How does a protein grip a surface made largely of helices, where alanines and leucines lie among charged and polar side chains? It has to cover the nonpolar patches while leaving their polar neighbors with partners or access to water. That was the problem posed by this site on a bacterial GA module-containing protein.

The target sequence was: LQNADNRAVSDAEGIISATNNREMNPDTINQKASQVNSAKSALNGDEKFAAAKQTAKTDIGRLTDLNNAQRTAANAEVDQAPNLAAVTAAKNKATSLNTAMGNLKHALAEKDNTKRSVNYTDADQPKQQ

The starting design, an 83-residue minibinder that laid two helices against the site, was: DDEDDDDKIALILILQAQQAQRIASRAEELIKMVAKVKKNRANGEEGEEEEEKDKEELKMMFKELDEALEEFEKLEKMLEEAQ

Computed backbone of the complex, before any changes:
């Protein structure tokens, strides 16, 4: 990408230089202009993709119920994403896991409270003679 | 290859989410069952056979929940090892 950006700048400078000395034919000028526009579009797309990855990792960093292994894996999945759709899928997966982990944590706390209830369920409690 | 490892990690995260949600749902069912048993005991509703059946079901539900948590823990170890 950086090489394509440098090439687009060099191609534009070549056109400017030819114009100053003597104009080349219109087909050559149009071809160089098209190459510059294509390189600019490619650069903008890559910047948008990198920004999407960073946004997704920031969003994942704000999730409060992932453990360290899960957070590391979610960030890696974003980093390895080959396209915008994969970035979105990785973020959605991490968000769904975070919700499930929050539900799990709440459920475990409720299970512990329920088990401490003296009169629930343990038919084998000797205290109840 | 390295892409196979990344695919494995991504799959484990999906499985963890599914298993965590399954555990949470079963815990909610367990809480409802405990509330039922407490209500029946407080009301003095006597069906001793029904109360014993409910206690056995509750014991099984606790056991099943503990087993599901062990499976989740296995997924966590797999995730740690894949990284």

Every structure and effect on binding described here was computed, and none was measured. Each candidate was built from and compared with the best design so far, which we will call the reference.

## Candidate 1: position 17

On a quick pass, changing the binder's alanine 17 to tryptophan seemed to hurt predicted binding badly. Ala17, in the first helix, had rested against the target's Leu97. With tryptophan there, the binder could not be placed with confidence, so we had no new contacts to inspect. Perhaps the large, rigid ring did not fit.

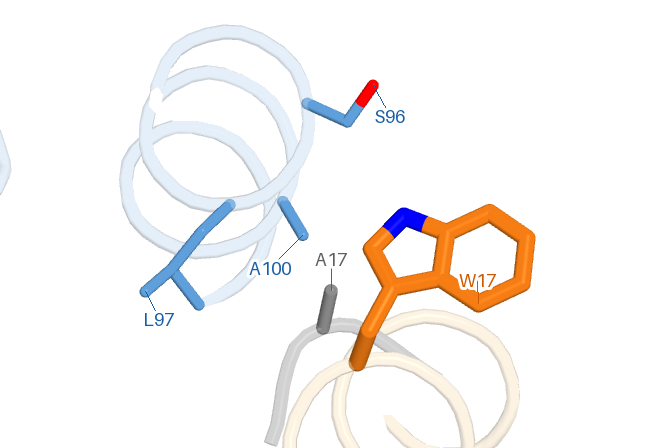
Alanine 17 to tryptophan, overlaid on the reference pose near Ser96, Leu97 and Ala100, with the old side chain gray, the new one orange and target residues blue. The close-ups each come from a single predicted structure, whose polar contacts are dashed; some don't hold up in repeat predictions, and the text doesn't count them.

## Candidate 2: position 6

With aspartate 6 to methionine, the design was a much stronger predicted binder. Near the start of the first helix, Asp6 had touched only the target's Gln80, whereas methionine lay across Ala76, Glu77 and Gln80. A flexible, nonpolar chain probably covered this patch better, and it removed a negative charge near Glu77. Elsewhere, the binder's Lys38 settled against the target's Ser117, and its Gln83 gained a hydrogen bond to the backbone of Ala73. This became the reference.

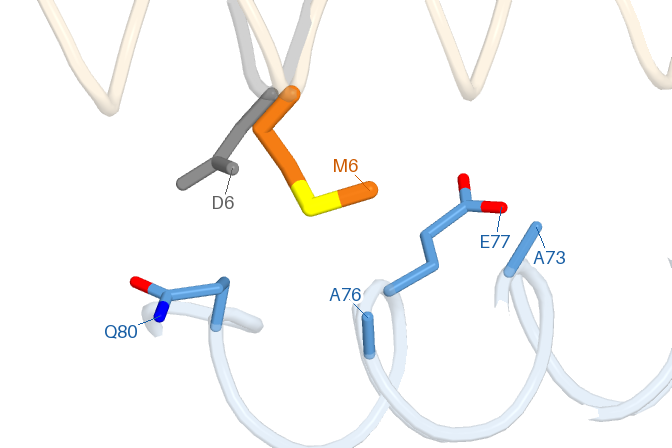
Aspartate 6 to methionine, with the target's Ala73, Ala76, Glu77 and Gln80.

## Candidate 3: position 83

Next came glutamine 83 to asparagine, and the computed outcome was essentially no change. The binder's last residue had hydrogen-bonded to the target backbone at Ala69 and Ala73. The shorter amide lost the bond to Ala73 but still leaned on Thr72 and Ala73, suggesting that the bond contributed little. We kept glutamine.

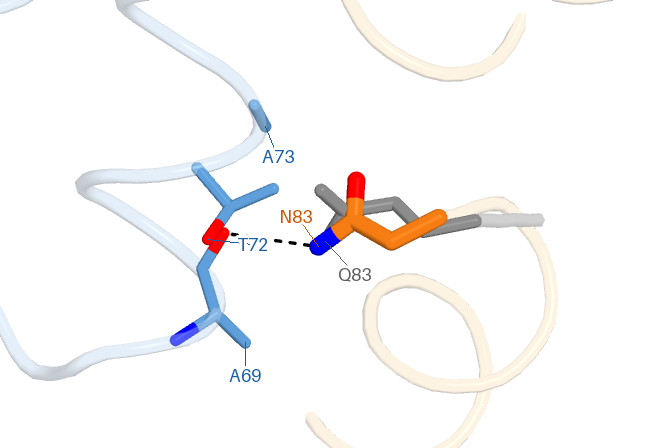
Glutamine 83 to asparagine, with the target's Ala69, Thr72 and Ala73.

## Candidate 4: position 17

Alanine 17 to histidine appeared to weaken modelled binding severely. Where alanine had met the target's Leu97, histidine, like tryptophan, left no reliable picture of the complex. Even a smaller, more polar ring was apparently hard to accommodate, and alanine stayed.

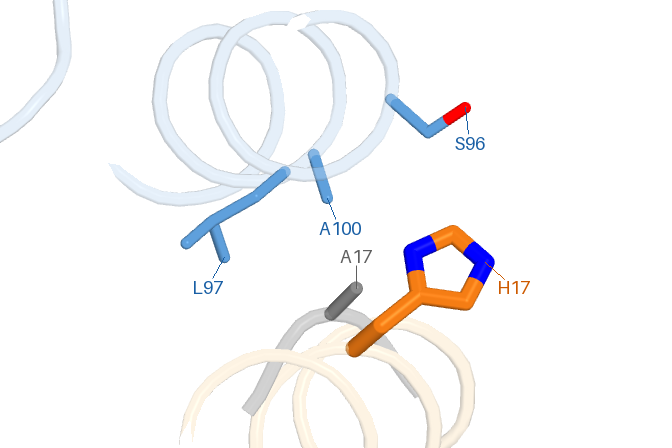
Alanine 17 to histidine, overlaid on the reference pose near the target's Ser96, Leu97 and Ala100.

## Candidate 5: position 14

The variant carrying isoleucine 14 to methionine was predicted to bind more weakly than the reference. Ile14, in the first helix, had pressed against the target's Lys93, whose carbon chain offers a nonpolar surface. Methionine only grazed it, and the binder's neighboring Leu13 lost its own contact with that lysine.

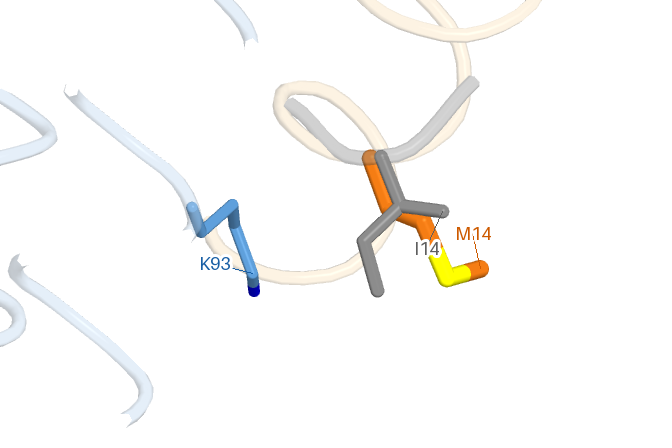
Isoleucine 14 to methionine, beside the target's Lys93.

## Candidate 6: position 14

We then had isoleucine 14 to alanine, and the result was a predicted decline. Again position 14 hardly reached the target's Lys93, and again the binder's Leu13 let go of it. Since a longer and a shorter side chain behaved alike, isoleucine's branched shape may have held the lysine where both residues could meet it. Ile14 remained.

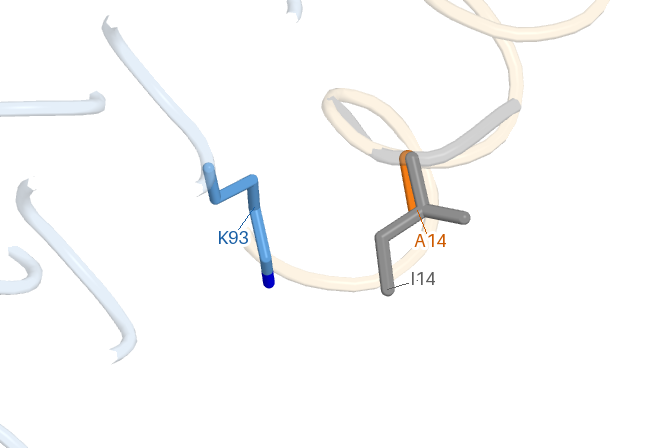
Isoleucine 14 to alanine, beside the target's Lys93.

## Candidate 7: positions 13, 16 and 72

Together, leucine 13 to aspartate, glutamine 16 to asparagine and phenylalanine 72 to methionine seemed very damaging to predicted binding. Leu13 had nestled among the target's Gln70, Ala73, Lys93 and Leu97, while Gln16 hydrogen-bonded to Gln70. From the second helix, Phe72 had covered Met101 and Leu104. No dependable pose emerged. Burying a charge in place of Leu13 was a plausible cause, but the three effects could not be separated.

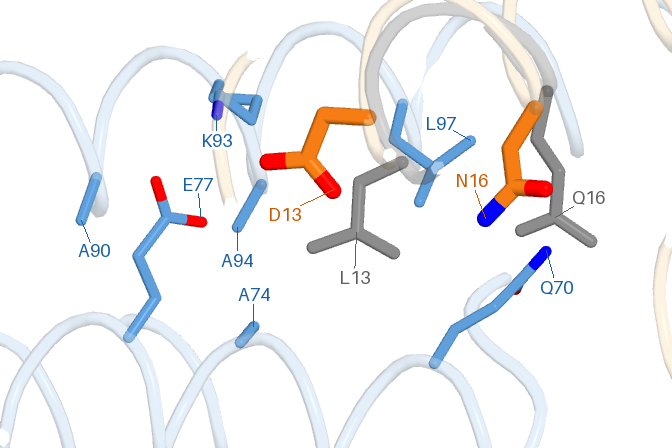
Leucine 13 to aspartate and glutamine 16 to asparagine, overlaid on the reference pose near the target's Gln70, Lys93 and Leu97.

## Candidate 8: positions 12, 69 and 72

A variant combining isoleucine 12 to leucine, leucine 69 to glutamate and phenylalanine 72 to leucine was a stronger binder in the prediction. Position 12 had no lasting target contact before or after. Glu69 preserved the old leucine's contact with the target's Leu108 and added a salt bridge to Lys111, while Leu72 gave up Met101 and only brushed Leu104.

Elsewhere in the binder, Asp66 lost its bridge to Lys111, Ile31 gained contact with that lysine, and Lys38 stopped packing against the target's Ser117. Glutamate may have suited this boundary between nonpolar and charged surface, though no replacement could take the credit alone. All three entered the reference.

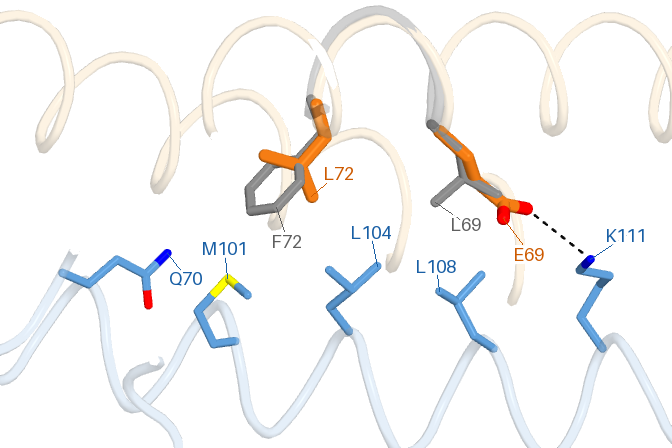
Leucine 69 to glutamate and phenylalanine 72 to leucine, with the target's Met101, Leu104, Leu108 and Lys111.

## Candidate 9: position 83

Glutamine 83 to asparagine was tried on this new reference, with no appreciable change in computed binding. Asparagine held the hydrogen bond to the target's Ala69 backbone and the contact with Thr72, but let go of Ala73 entirely. The binder's tip evidently had some latitude, and glutamine stayed.

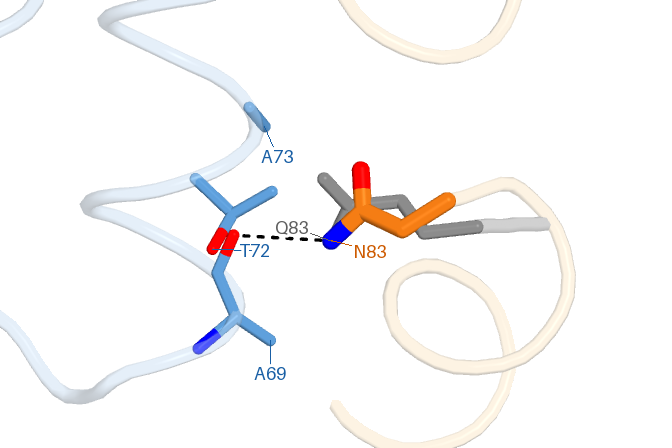
Glutamine 83 to asparagine, near the target's Ala69, Thr72 and Ala73.

## Candidate 10: position 10

At first look, alanine 10 to valine was sharply unfavorable for predicted binding. Ala10, in the first helix, had made a backbone hydrogen bond with the target's Lys93. Valine instead pressed on Glu77 and Lys93; the hydrogen bond disappeared, as did the contact between the binder's Leu13 and that lysine. Branching so near the backbone may have displaced Lys93. We kept alanine.

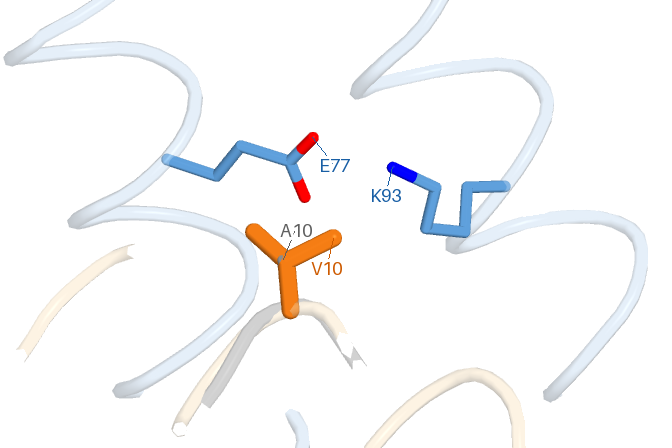
Alanine 10 to valine, with the target's Glu77 and Lys93.

## Candidate 11: position 52

With glutamate 52 to glutamine, the design was expected to bind about as well as the reference. Neither side chain at this second-helix position engaged the target consistently, which probably explained why removing the charge mattered so little. It was not adopted.

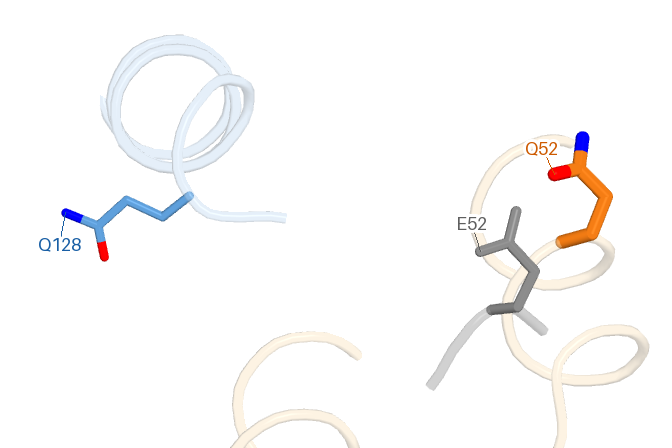
Glutamate 52 to glutamine, with the target's Gln128.

## Candidate 12: position 17

The next replacement was alanine 17 to glutamate, and the predicted outcome was an improvement. Glutamate retained alanine's contact with the target's Leu97 and also lay against Ser96, forming a hydrogen bond to it, although the binder's Leu13 lost touch with Leu97. So this position could take something larger than alanine. Unlike the two rings, a slender, flexible chain could presumably bend to reach a polar partner. This became the reference.

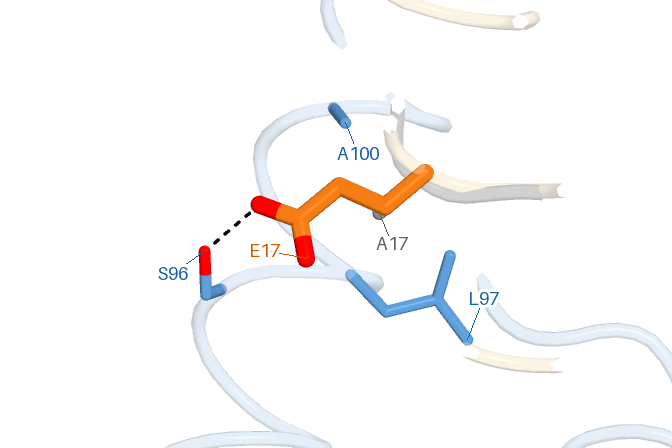
Alanine 17 to glutamate, with the target's Ser96, Leu97 and Ala100.

## Candidate 13: positions 16, 62 and 66

Glutamine 16 to lysine, phenylalanine 62 to leucine and aspartate 66 to glutamate together seemed to cost a great deal of modelled binding. Gln16 had hydrogen-bonded to the target's Gln70; on the second helix, Phe62 had lain against Lys111 and Lys115, and Asp66 against Gln129. The new complex was too uncertain to interpret. Both candidates that altered Gln16 had now fared badly, which made it a suspect, but it was never changed alone.

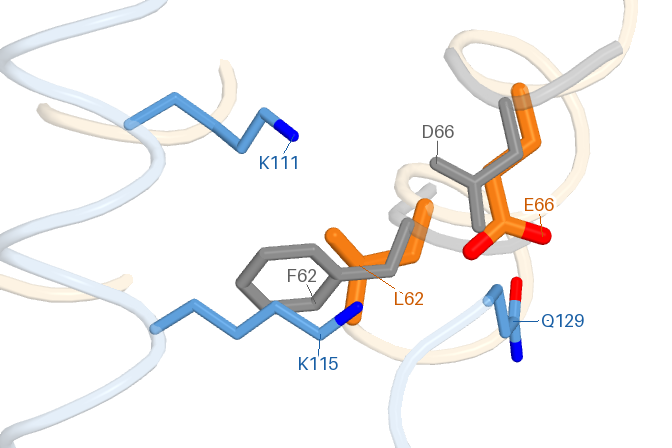
Phenylalanine 62 to leucine and aspartate 66 to glutamate, overlaid on the reference pose near the target's Lys111, Lys115 and Gln129.

## Candidate 14: positions 30, 69 and 76

Carrying leucine 30 to glutamine, glutamate 69 to asparagine and glutamate 76 to serine, this variant was a far weaker predicted binder. Leu30 and Glu69 had met the target's Lys111 from different helices, one by packing and the other through a salt bridge, and Glu69 also touched Leu108. Glu76 had only skimmed Asn67, Gln70 and Met101. No trustworthy arrangement was found. Removing nonpolar cover and a charged partner from Lys111 at once may have been responsible.

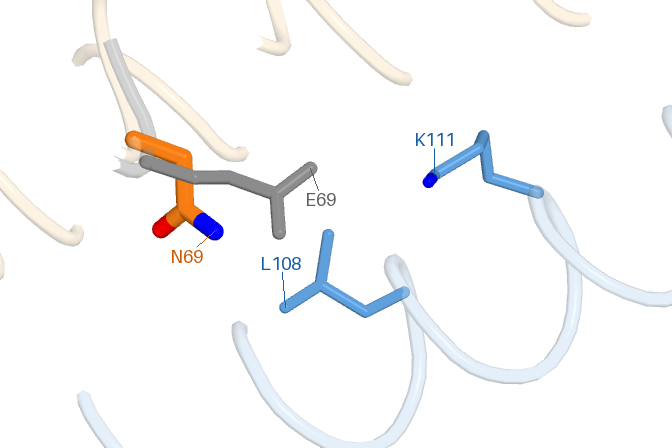
Glutamate 69 to asparagine, overlaid on the reference pose near the target's Leu108 and Lys111.

## Candidate 15: position 63

After lysine 63 to tyrosine, computed binding was practically unchanged. The lysine, on the second helix, had no regular partner on the target, and the aromatic ring found none either. The reference stood.

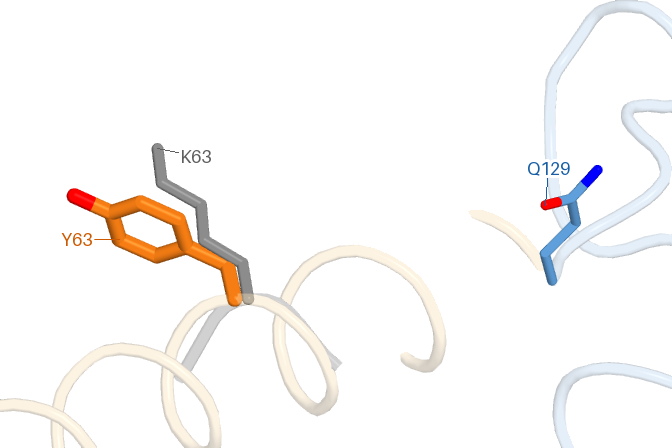
Lysine 63 to tyrosine, with the target's Gln129.

## Candidate 16: positions 10, 34 and 62

As a set, alanine 10 to histidine, valine 34 to isoleucine and phenylalanine 62 to aspartate appeared neutral for predicted binding. Unlike valine, His10 preserved the backbone hydrogen bond with the target's Lys93, and it also touched and hydrogen-bonded to Glu77, suggesting that shape mattered more than size there. Ile34 added the target's Tyr120 to the existing contacts with Thr114 and Val118. Asp62 traded packing on Lys111 and Lys115 for a salt bridge to Lys115.

The binder also gained packing on the target's Glu77 and Leu108, but its Lys38 lost a hydrogen bond to Ser117 and its Glu69 lost the bridge to Lys111. Gains and losses may have cancelled, and the set was not kept.

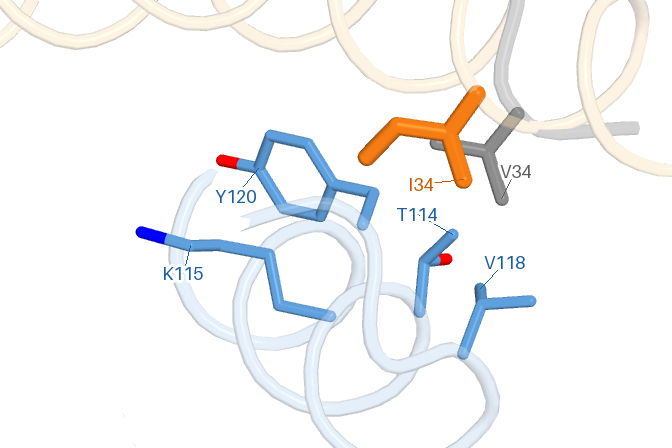
Valine 34 to isoleucine, with the target's Thr114, Lys115, Val118 and Tyr120.

## The resulting design

The best design was candidate 12, carrying Met6, Leu12, Glu17, Glu69 and Leu72. It had a confidently modelled interface and was predicted to bind far better than the start.

Its sequence was: DDEDDMDKIALLLILQEQQAQRIASRAEELIKMVAKVKKNRANGEEGEEEEEKDKEELKMMFKELDEAEEELEKLEKMLEEAQ

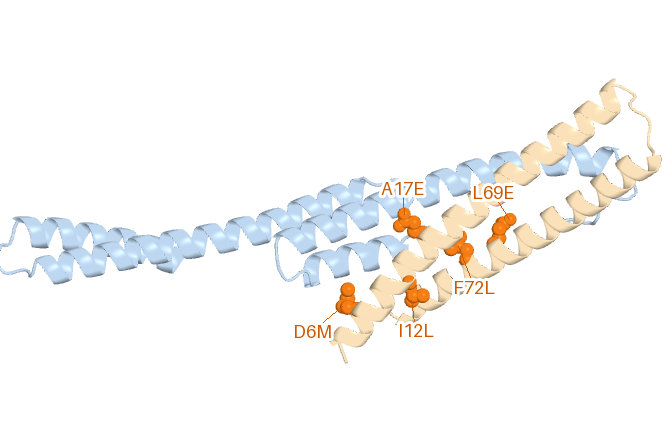
The final complex, with the target pale blue, the binder pale orange and side chains that differ from the start as orange spheres.

What, then, did this target want? On the binder's first helix, the predictions favored flexible, nonpolar methionine at position 6, over the target's Ala76, Glu77 and Gln80, and glutamate at 17, reaching across Leu97 to Ser96. They favored Ala10, Leu13 and Ile14 gathered around the target's Lys93, and, less certainly, Gln16 paired with Gln70.

Farther along, the favored design surrounded the target's Lys111 with nonpolar Leu30, Ile31, Phe62 and Leu65, plus the negative charge of Glu69, although none of these was tested singly. Binder positions 52, 63 and 83 tolerated the replacements tried.

The predictions argued against rings at 17, valine at 10, and methionine or alanine at 14, and more tentatively against a charge at 13 or stripping Lys111 of its partners. Overall, they favored treating each of these two target lysines as both a carbon chain to pack against and a polar tip to satisfy.